# Shaping a minibinder against a staphylococcal aldo/keto reductase

The target is an aldo/keto reductase from Staphylococcus, possibly a single domain of it: MEVKTFYNGNTMPQIGLGTFRVENDEDCMESVKYAIEQGYRSIDTAKVYGNEEQVGAGIRAGLESTGIAREDLFITSKLYFEDFGRDNVAAAYEASLSRLGLKYLDLYLVHWPGTNEAVMVDTWKGMEAVYINKIVKKIG

The starting design is a 63-residue minibinder: QDFSSFYFFALLIGERDGRVAALSAPKSKEEPYDLFLQFAEDNNLDVEVETDGDYRTYIAERR

In silico complex, binder last:
Amino acid sequence: MEVKTFYNGNTMPQIGLGTFRVENDEDCMESVKYAIEQGYRSIDTAKVYGNEEQVGAGIRAGLESTGIAREDLFITSKLYFEDFGRDNVAAAYEASLSRLGLKYLDLYLVHWPGTNEAVMVDTWKGMEAVYINKIVKKIG
Amino acid sequence: QDFSSFYFFALLIGERDGRVAALSAPKSKEEPYDLFLQFAEDNNLDVEVETDGDYRTYIAERR
């Protein structure tokens, strides 16, 4: 597993665990759990990594083992290009939450490597819908 | 490597420090920035701008 830090000028933790190329298996779960036990507070995954179920299990086990709150962790996942498009993003977000076993992500992002600007604009509209839905849930 | 069409979108759903979204795109692309600014205006968010070479990053924050 790779340690990766990302930062955008907020209080986000500086040291995190990246799960790129980590299999969706018990070793993944145990590694995520161990990282949390060692003080890592930021966990980075993505739909395309194919490991969200075991990353989620590791998060859950780490929270239980350490007694810290979910709010003490910063969890990132990412939209996959097959789920680009205005009408697809919210479903992809909820599917990632379901695989992870989480009620929310701290960061949901698109890392676009392609050349189709119109698809990216349309996908951005889907990201906006995810944000707006979060606001509605908070008000209620 | 060719990053001329490369976009980086981030949505900060956890609301830490009032930040809710970010966009990074090439300076030469106006449409993503226009859409991001409209999103920010519609949701009463302030936008900070950072420049890094040929890219510009917008960060939307609660007022």

The site includes a target strand running from L107 to P113, a helix bearing M120, W124 and Y131, and an N-terminal patch around F6 and Y7. All structures and binding outcomes here are computational predictions, and none is measured. Each round mutates the best design so far, called the reference, and is compared with it.

## The binder's first strand and the loop beyond

Round 1 makes Y7R+F8M+L12I+I59W, in the first strand, its adjoining loop and the fourth strand. The starting design has no reliable placement on the target, so there are no old contacts to describe. The variant ranks about the same, is equally hard to place, and is set aside.

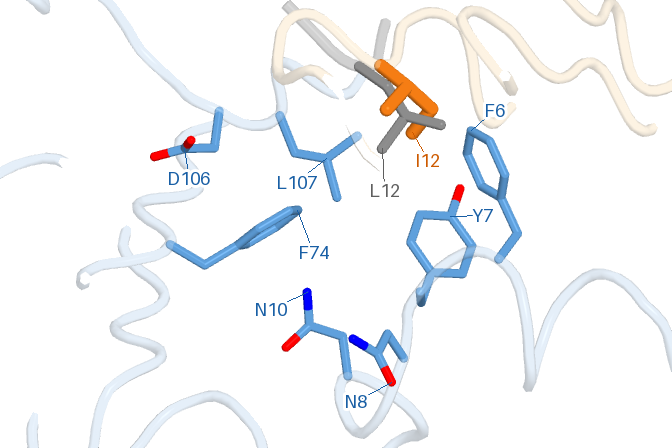
L12I near target F74 and L107, with the old side chain gray, the new one orange and target residues blue. Each close-up shows one of several predicted models, with close polar atoms joined by dashes; the text follows the consensus of the predictions, so the two can differ.

Round 2 tries A10P+R16Y+F39Y+L45F on the same unplaced design. It ranks worse and remains unplaced. No contacts explain this, though proline generally fits poorly within a strand.

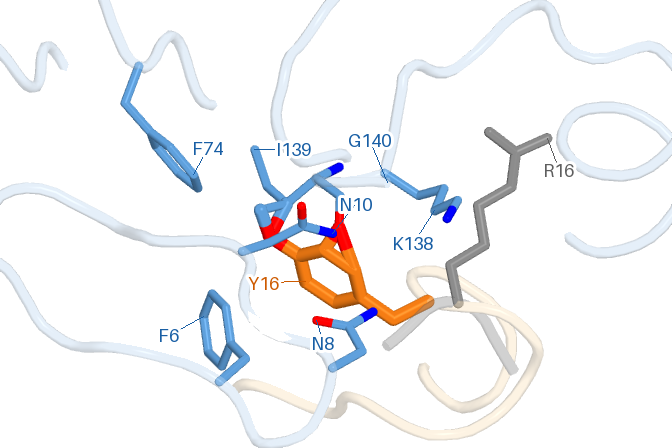
R16Y near target F6, N8 and F74, with the old binder laid onto the new pose.

Round 3 brings F8E+L12F to the strand and loop, again with no known old contacts. The calculation favors it, and it becomes the reference. The binder now has a defined position: its E8 hydrogen-bonds to target H111 and touches target Y7, while its F12 rests on target L107. A polar partner for the histidine and a larger cover for the leucine could both help.

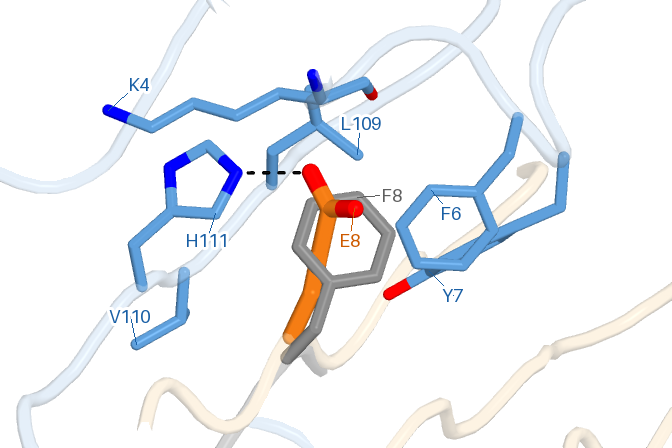
F8E beside target Y7, L109 and H111.

Round 4 is F9T+F12Y+V20R+F39N. Binder F9 pairs its backbone with target V110 and touches target W124 and M127, and F12 covers target L107. Binder V20 and F39 meet target Y131, with F39 also reaching target E128. By the model, the variant is far less likely to bind. Its placement becomes uncertain, plausibly because so many hydrophobic contacts turn more polar together.

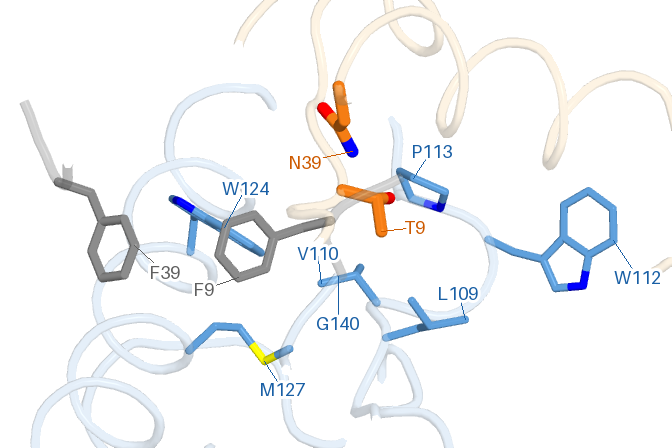
F9T and F39N with target V110, W124 and M127.

Round 5 tests I13P alone. This loop isoleucine touches target Y93, L105 and K134, with backbone hydrogen bonds to target D106 and K134. The mutation ranks better and is kept. Proline retains the Y93 and L105 contacts but gives up those bonds, while binder G14 gains a backbone bond to target L105. A stiffer loop may follow this surface more readily.

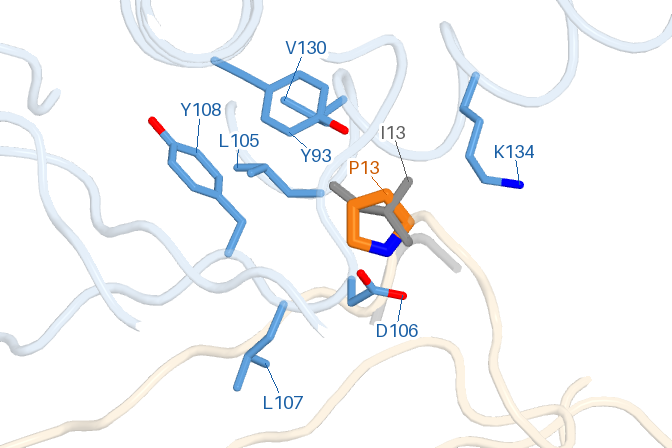
I13P among target Y93, L105, D106 and K134.

## Along the target's strand

Round 6 makes F9E, replacing a ring that lies against target V110, M120 and W124. The calculation strongly disfavors it, and the binder can no longer be placed reliably. The likely cause is the cost of burying a charge among hydrophobic side chains.

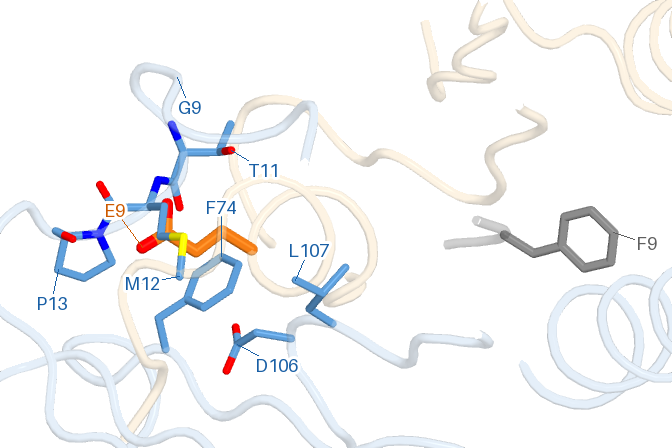
F9E with target T11, F74 and L107, the variant laid onto the earlier design's pose.

Round 7 tries E8V+F9I, changing the same ring and the glutamate that touches target L109 and bonds to target H111. The ranking is essentially unchanged, so the reference stays. Binder V8 touches target F6 and H111 without the hydrogen bond, while I9 keeps the ring's partners and adds target M127. Position 9 seems to need hydrophobic bulk more than aromaticity.

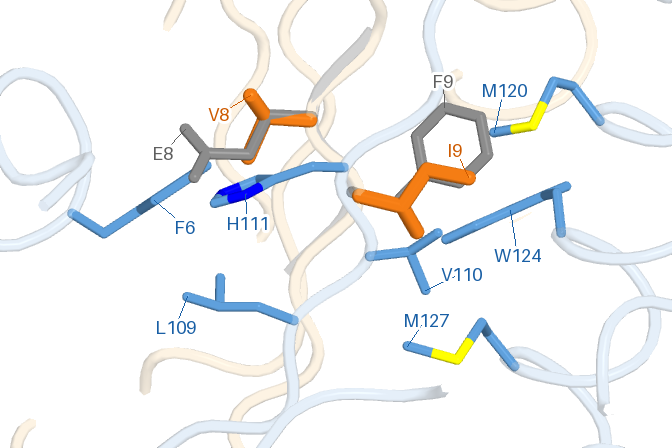
E8V and F9I with target F6, V110, H111 and W124.

Round 8 combines P13F+G14K+F36L+L45Y. Binder P13 touches target Y93 and L105, G14 bonds to that leucine's backbone, F36 meets target W124, and L45 grazes target Y131. The variant ranks far worse and has no clear placement. Losing both proline and glycine may reshape the loop, though the other mutations could contribute.

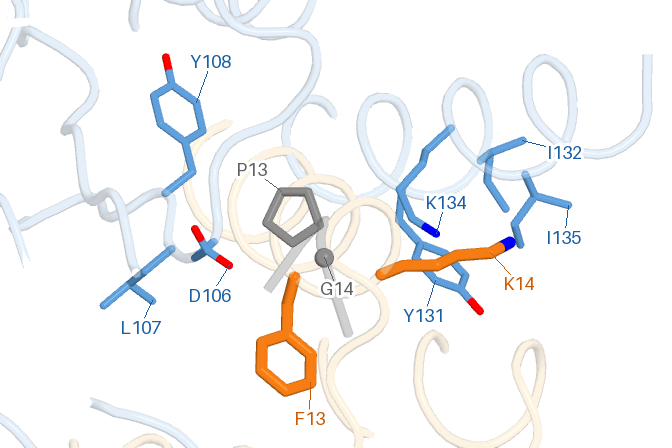
P13F and G14K with target D106, Y131 and K134, the variant laid onto the earlier design's pose.

In round 9, F12W+F36Y alters the loop ring on target Y7 and L107 and the helix ring on target W124. Binding becomes much less likely, by the model, and no dependable arrangement emerges. Either the larger ring or the added hydroxyl may be hard to accommodate.

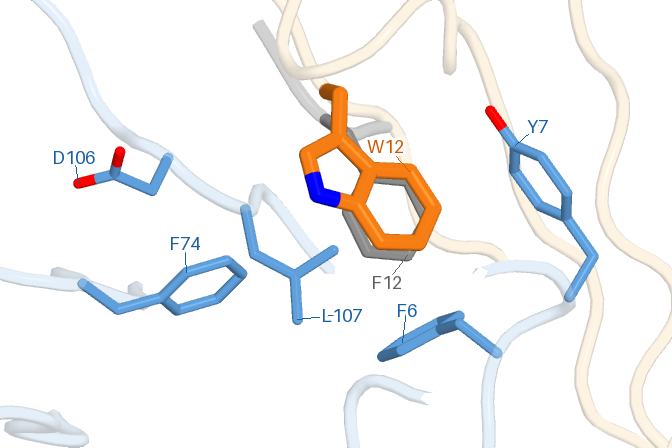
F12W near target Y7, F74 and L107.

Round 10 makes Y7N+A10S+D17N+A22L. Binder Y7 pairs with target W112, touches it and target M120, and hydrogen-bonds to target E117. Binder A10 skims the target strand, D17 meets target T11, and A22 meets target Y7. The calculation disfavors the set. Binder N7 keeps only W112, the contacts at positions 17 and 22 loosen, and E8 loses target H111. Several small losses may add up.

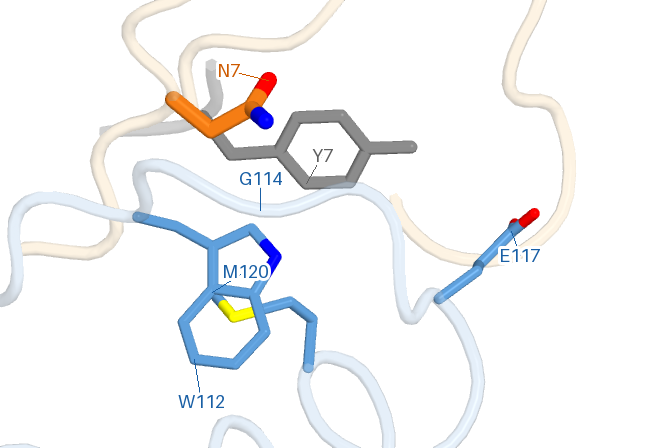
Y7N beside target W112, E117 and M120.

Round 11, Y7G+F12W, removes that same tyrosine and enlarges the ring on target Y7 and L107. It ranks about level with the reference and is not kept. Binder G7 only brushes target V110, while W12 lies against target F74 and L107. A gain may offset a loss here. Since tryptophan can be tolerated, suspicion for round 9 shifts toward F36Y.

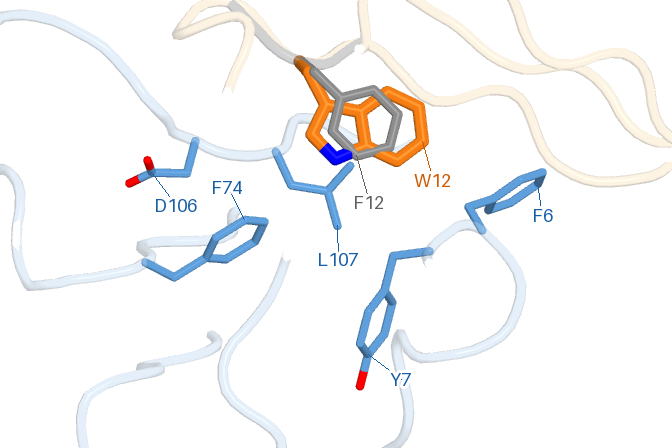
F12W with target F6, F74 and L107.

## The target's helix and its neighbors

Round 12 introduces S24R+P32L. Binder S24, in the second strand, has no lasting target contact, and P32, early in the helix, touches target M120. The pair ranks far better and becomes the reference. Binder R24 reaches target F6, L32 sits against target V121 and W124, and binder F6 picks up target H111 and W112. Leucine may supply hydrophobic reach and a more regular helix, but its share cannot be separated from arginine's.

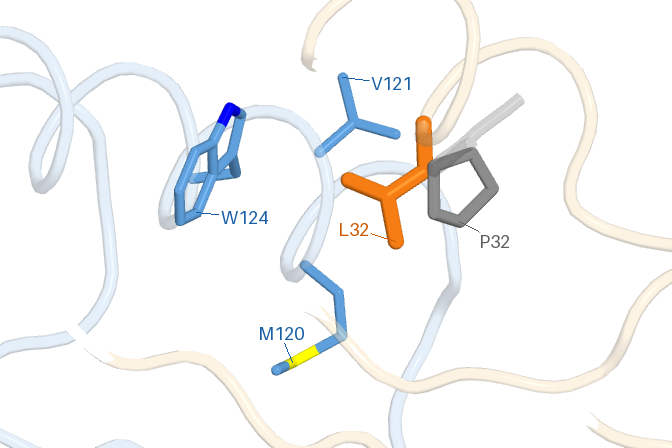
P32L facing target M120, V121 and W124.

Round 13 tests E8M+A21M+L32I+F39Y. Binder E8 touches target F6 and H111, A21 grazes target W124, L32 meets target V121 and W124, and F39 meets target E128 and Y131. The calculation heavily disfavors the result, which has no settled position. Crowding along the target helix is one possibility, but no contacts are available to confirm it.

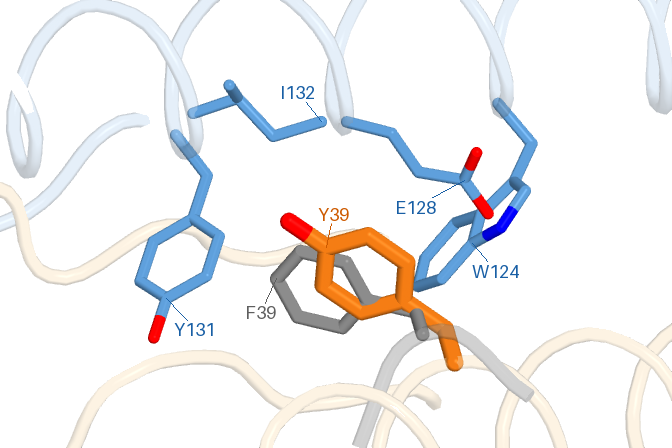
F39Y near target W124, E128 and Y131.

Round 14, E8Q+L11M+F39Y+E50A, revisits the contacts at 8 and 39. It also changes binder L11, which pairs with target Y108 and touches target V130, and E50, which has no regular partner. By the model, this design is far less likely to bind, and its placement is unresolved. F39Y is a recurring suspect, though never tested alone.

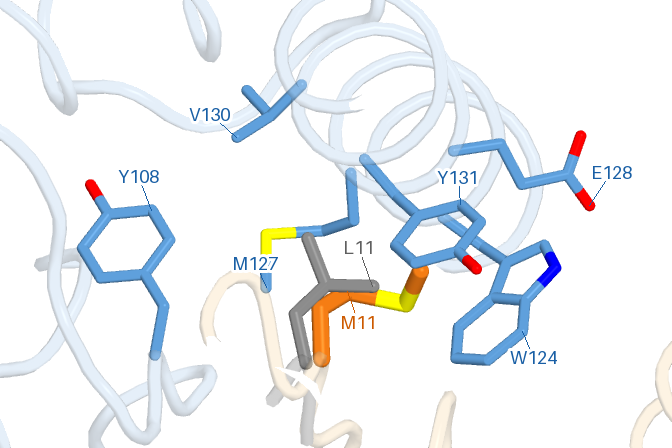
L11M among target Y108, M127 and V130.

Round 15 makes F9I+Q38E. Binder F9 now touches target V110, M120, T123, W124 and M127, while Q38 makes no consistent contact. The calculation has no real preference, and the reference stands. Binder I9 keeps the backbone bond and its contacts with target V110 and W124, apparently enough for this position.

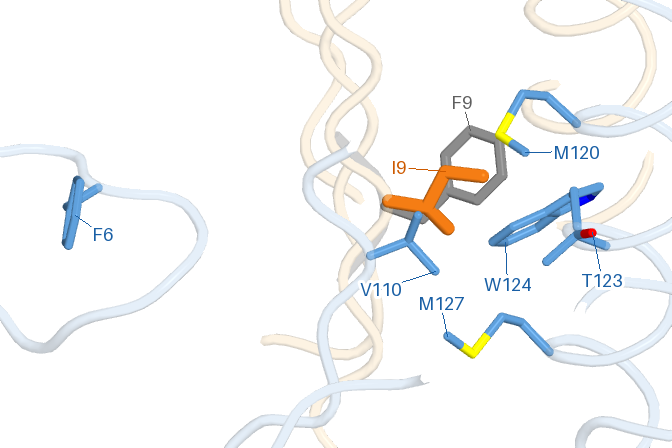
F9I with target V110, T123, W124 and M127.

## Where the strand, loop and helix contacts meet

Round 16 tries Y7F+F12L. Binder Y7 pairs with target W112 and touches target M120, while F12 lies on target T11 and L107. The variant ranks far worse. Binder F7 keeps the tyrosine's partners and L12 still reaches L107, but the binder shifts and its S5 loses a backbone bond to target G114. A ring at 12 may help hold the alignment, although the lost hydroxyl at 7 could also matter.

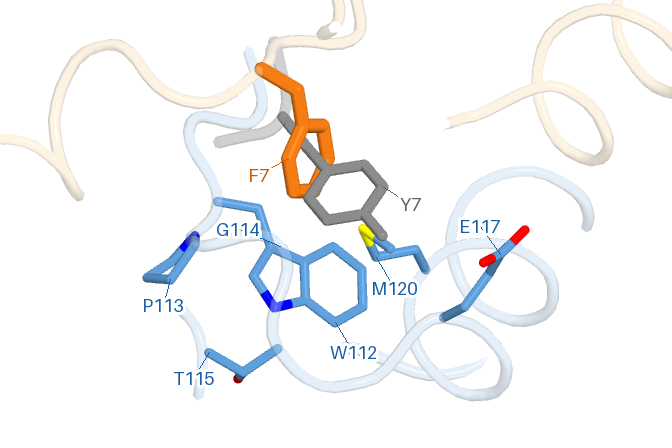
Y7F beside target W112, G114 and M120.

Round 17 combines F9I+G14A+E30K+L35A. Binder F9 occupies the patch around target V110 and W124, G14 skims target Y104 and L105, E30 has no stable partner, and L35 touches target K125. The model finds this design more likely to bind, making it the reference. Binder I9 holds V110 and W124, A14 settles against target Y104 and D106, K30 makes a backbone hydrogen bond to target E117, and A35 only brushes the target helix. Because F9I appeared in two neutral rounds, the other mutations probably contribute, perhaps through a snugger loop or less negative charge near E117.

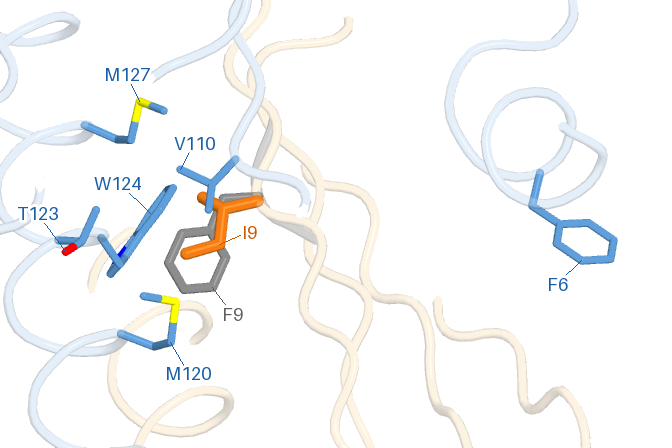
F9I among target V110, M120 and W124.

Round 18 is F39Y+R62F. Binder F39 lies against target W124, E128 and Y131, and R62 hydrogen-bonds to that tyrosine. The pair is strongly disfavored by the calculation. Binder Y39 keeps the same neighbors, while F62 trades the hydrogen bond for contacts with target K134, I135 and K138. Binder E15 also loses its salt bridge to target K134. Lost polar bonds or a poorly accommodated hydroxyl may outweigh the added packing.

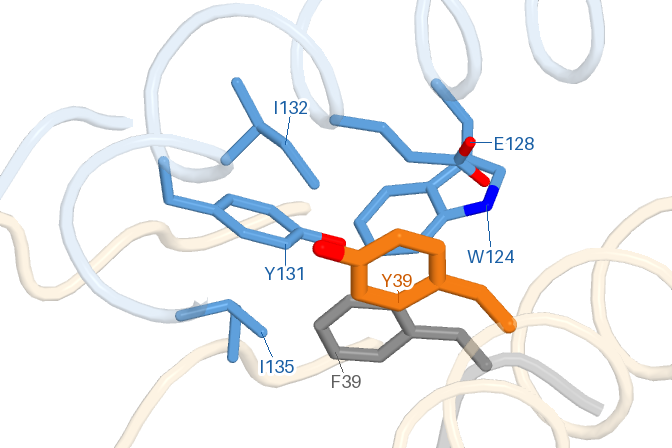
F39Y with target W124, E128, Y131 and I135.

Round 19 makes L11Y+E15D+R19F+F39L. Binder L11 pairs with target Y108 and touches target V130, E15 bridges to target K134, R19 bonds to the backbone of target Y7, and F39 rests on the target helix. The variant ranks far worse and cannot be positioned with confidence. A bulkier strand residue, a shorter acid, a lost hydrogen-bond donor and a missing ring are all plausible costs.

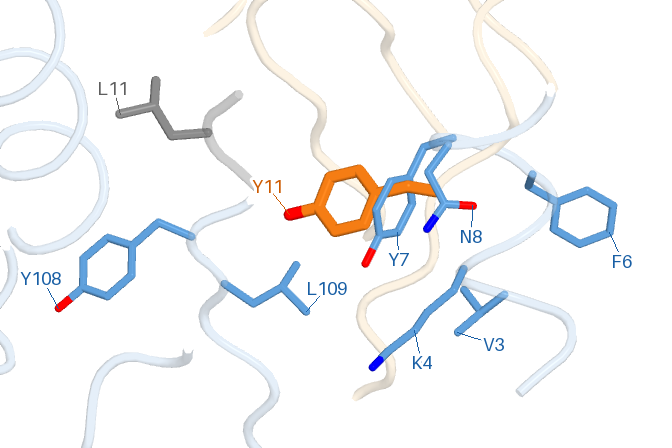
L11Y with target F6, Y7 and Y108, the variant laid onto the earlier design's pose.

## The whole interface

The best design comes from round 17 and ranks far better than the start. It carries F8E+F9I+L12F+I13P+G14A+S24R+E30K+P32L+L35A, and its interface is predicted with confidence.

Its sequence is: QDFSSFYEIALFPAERDGRVAALRAPKSKKELYDAFLQFAEDNNLDVEVETDGDYRTYIAERR

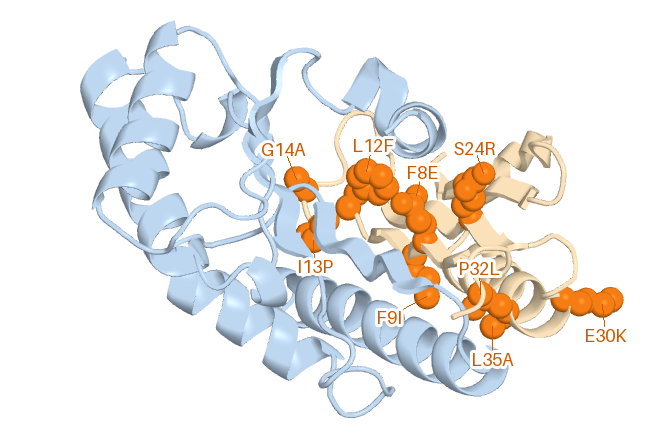
The final complex, with the target pale blue, the binder pale orange and side chains that differ from the start as orange spheres.

The predictions favor a binder that extends the target's sheet, with binder positions 5, 7, 9 and 11 pairing backbones with target G114, W112, V110 and Y108. Position 9 needs a hydrophobic side chain, either phenylalanine or isoleucine, facing target V110 and W124. Glutamate at 8 suits target H111, though valine is tolerated alongside I9. In the loop, the favored pattern is phenylalanine at 12 over target L107, proline at 13 and a small residue at 14.

Against the target helix, the predictions favor leucine at binder position 32 and phenylalanines at 36 and 39, with binder E15, R19 and R62 supplying polar bonds nearby. The clearest thing to avoid is an acid at 9. Replacing F39, F36 or L11 also looks risky: every design that does so ranks lower, although each carries other mutations too.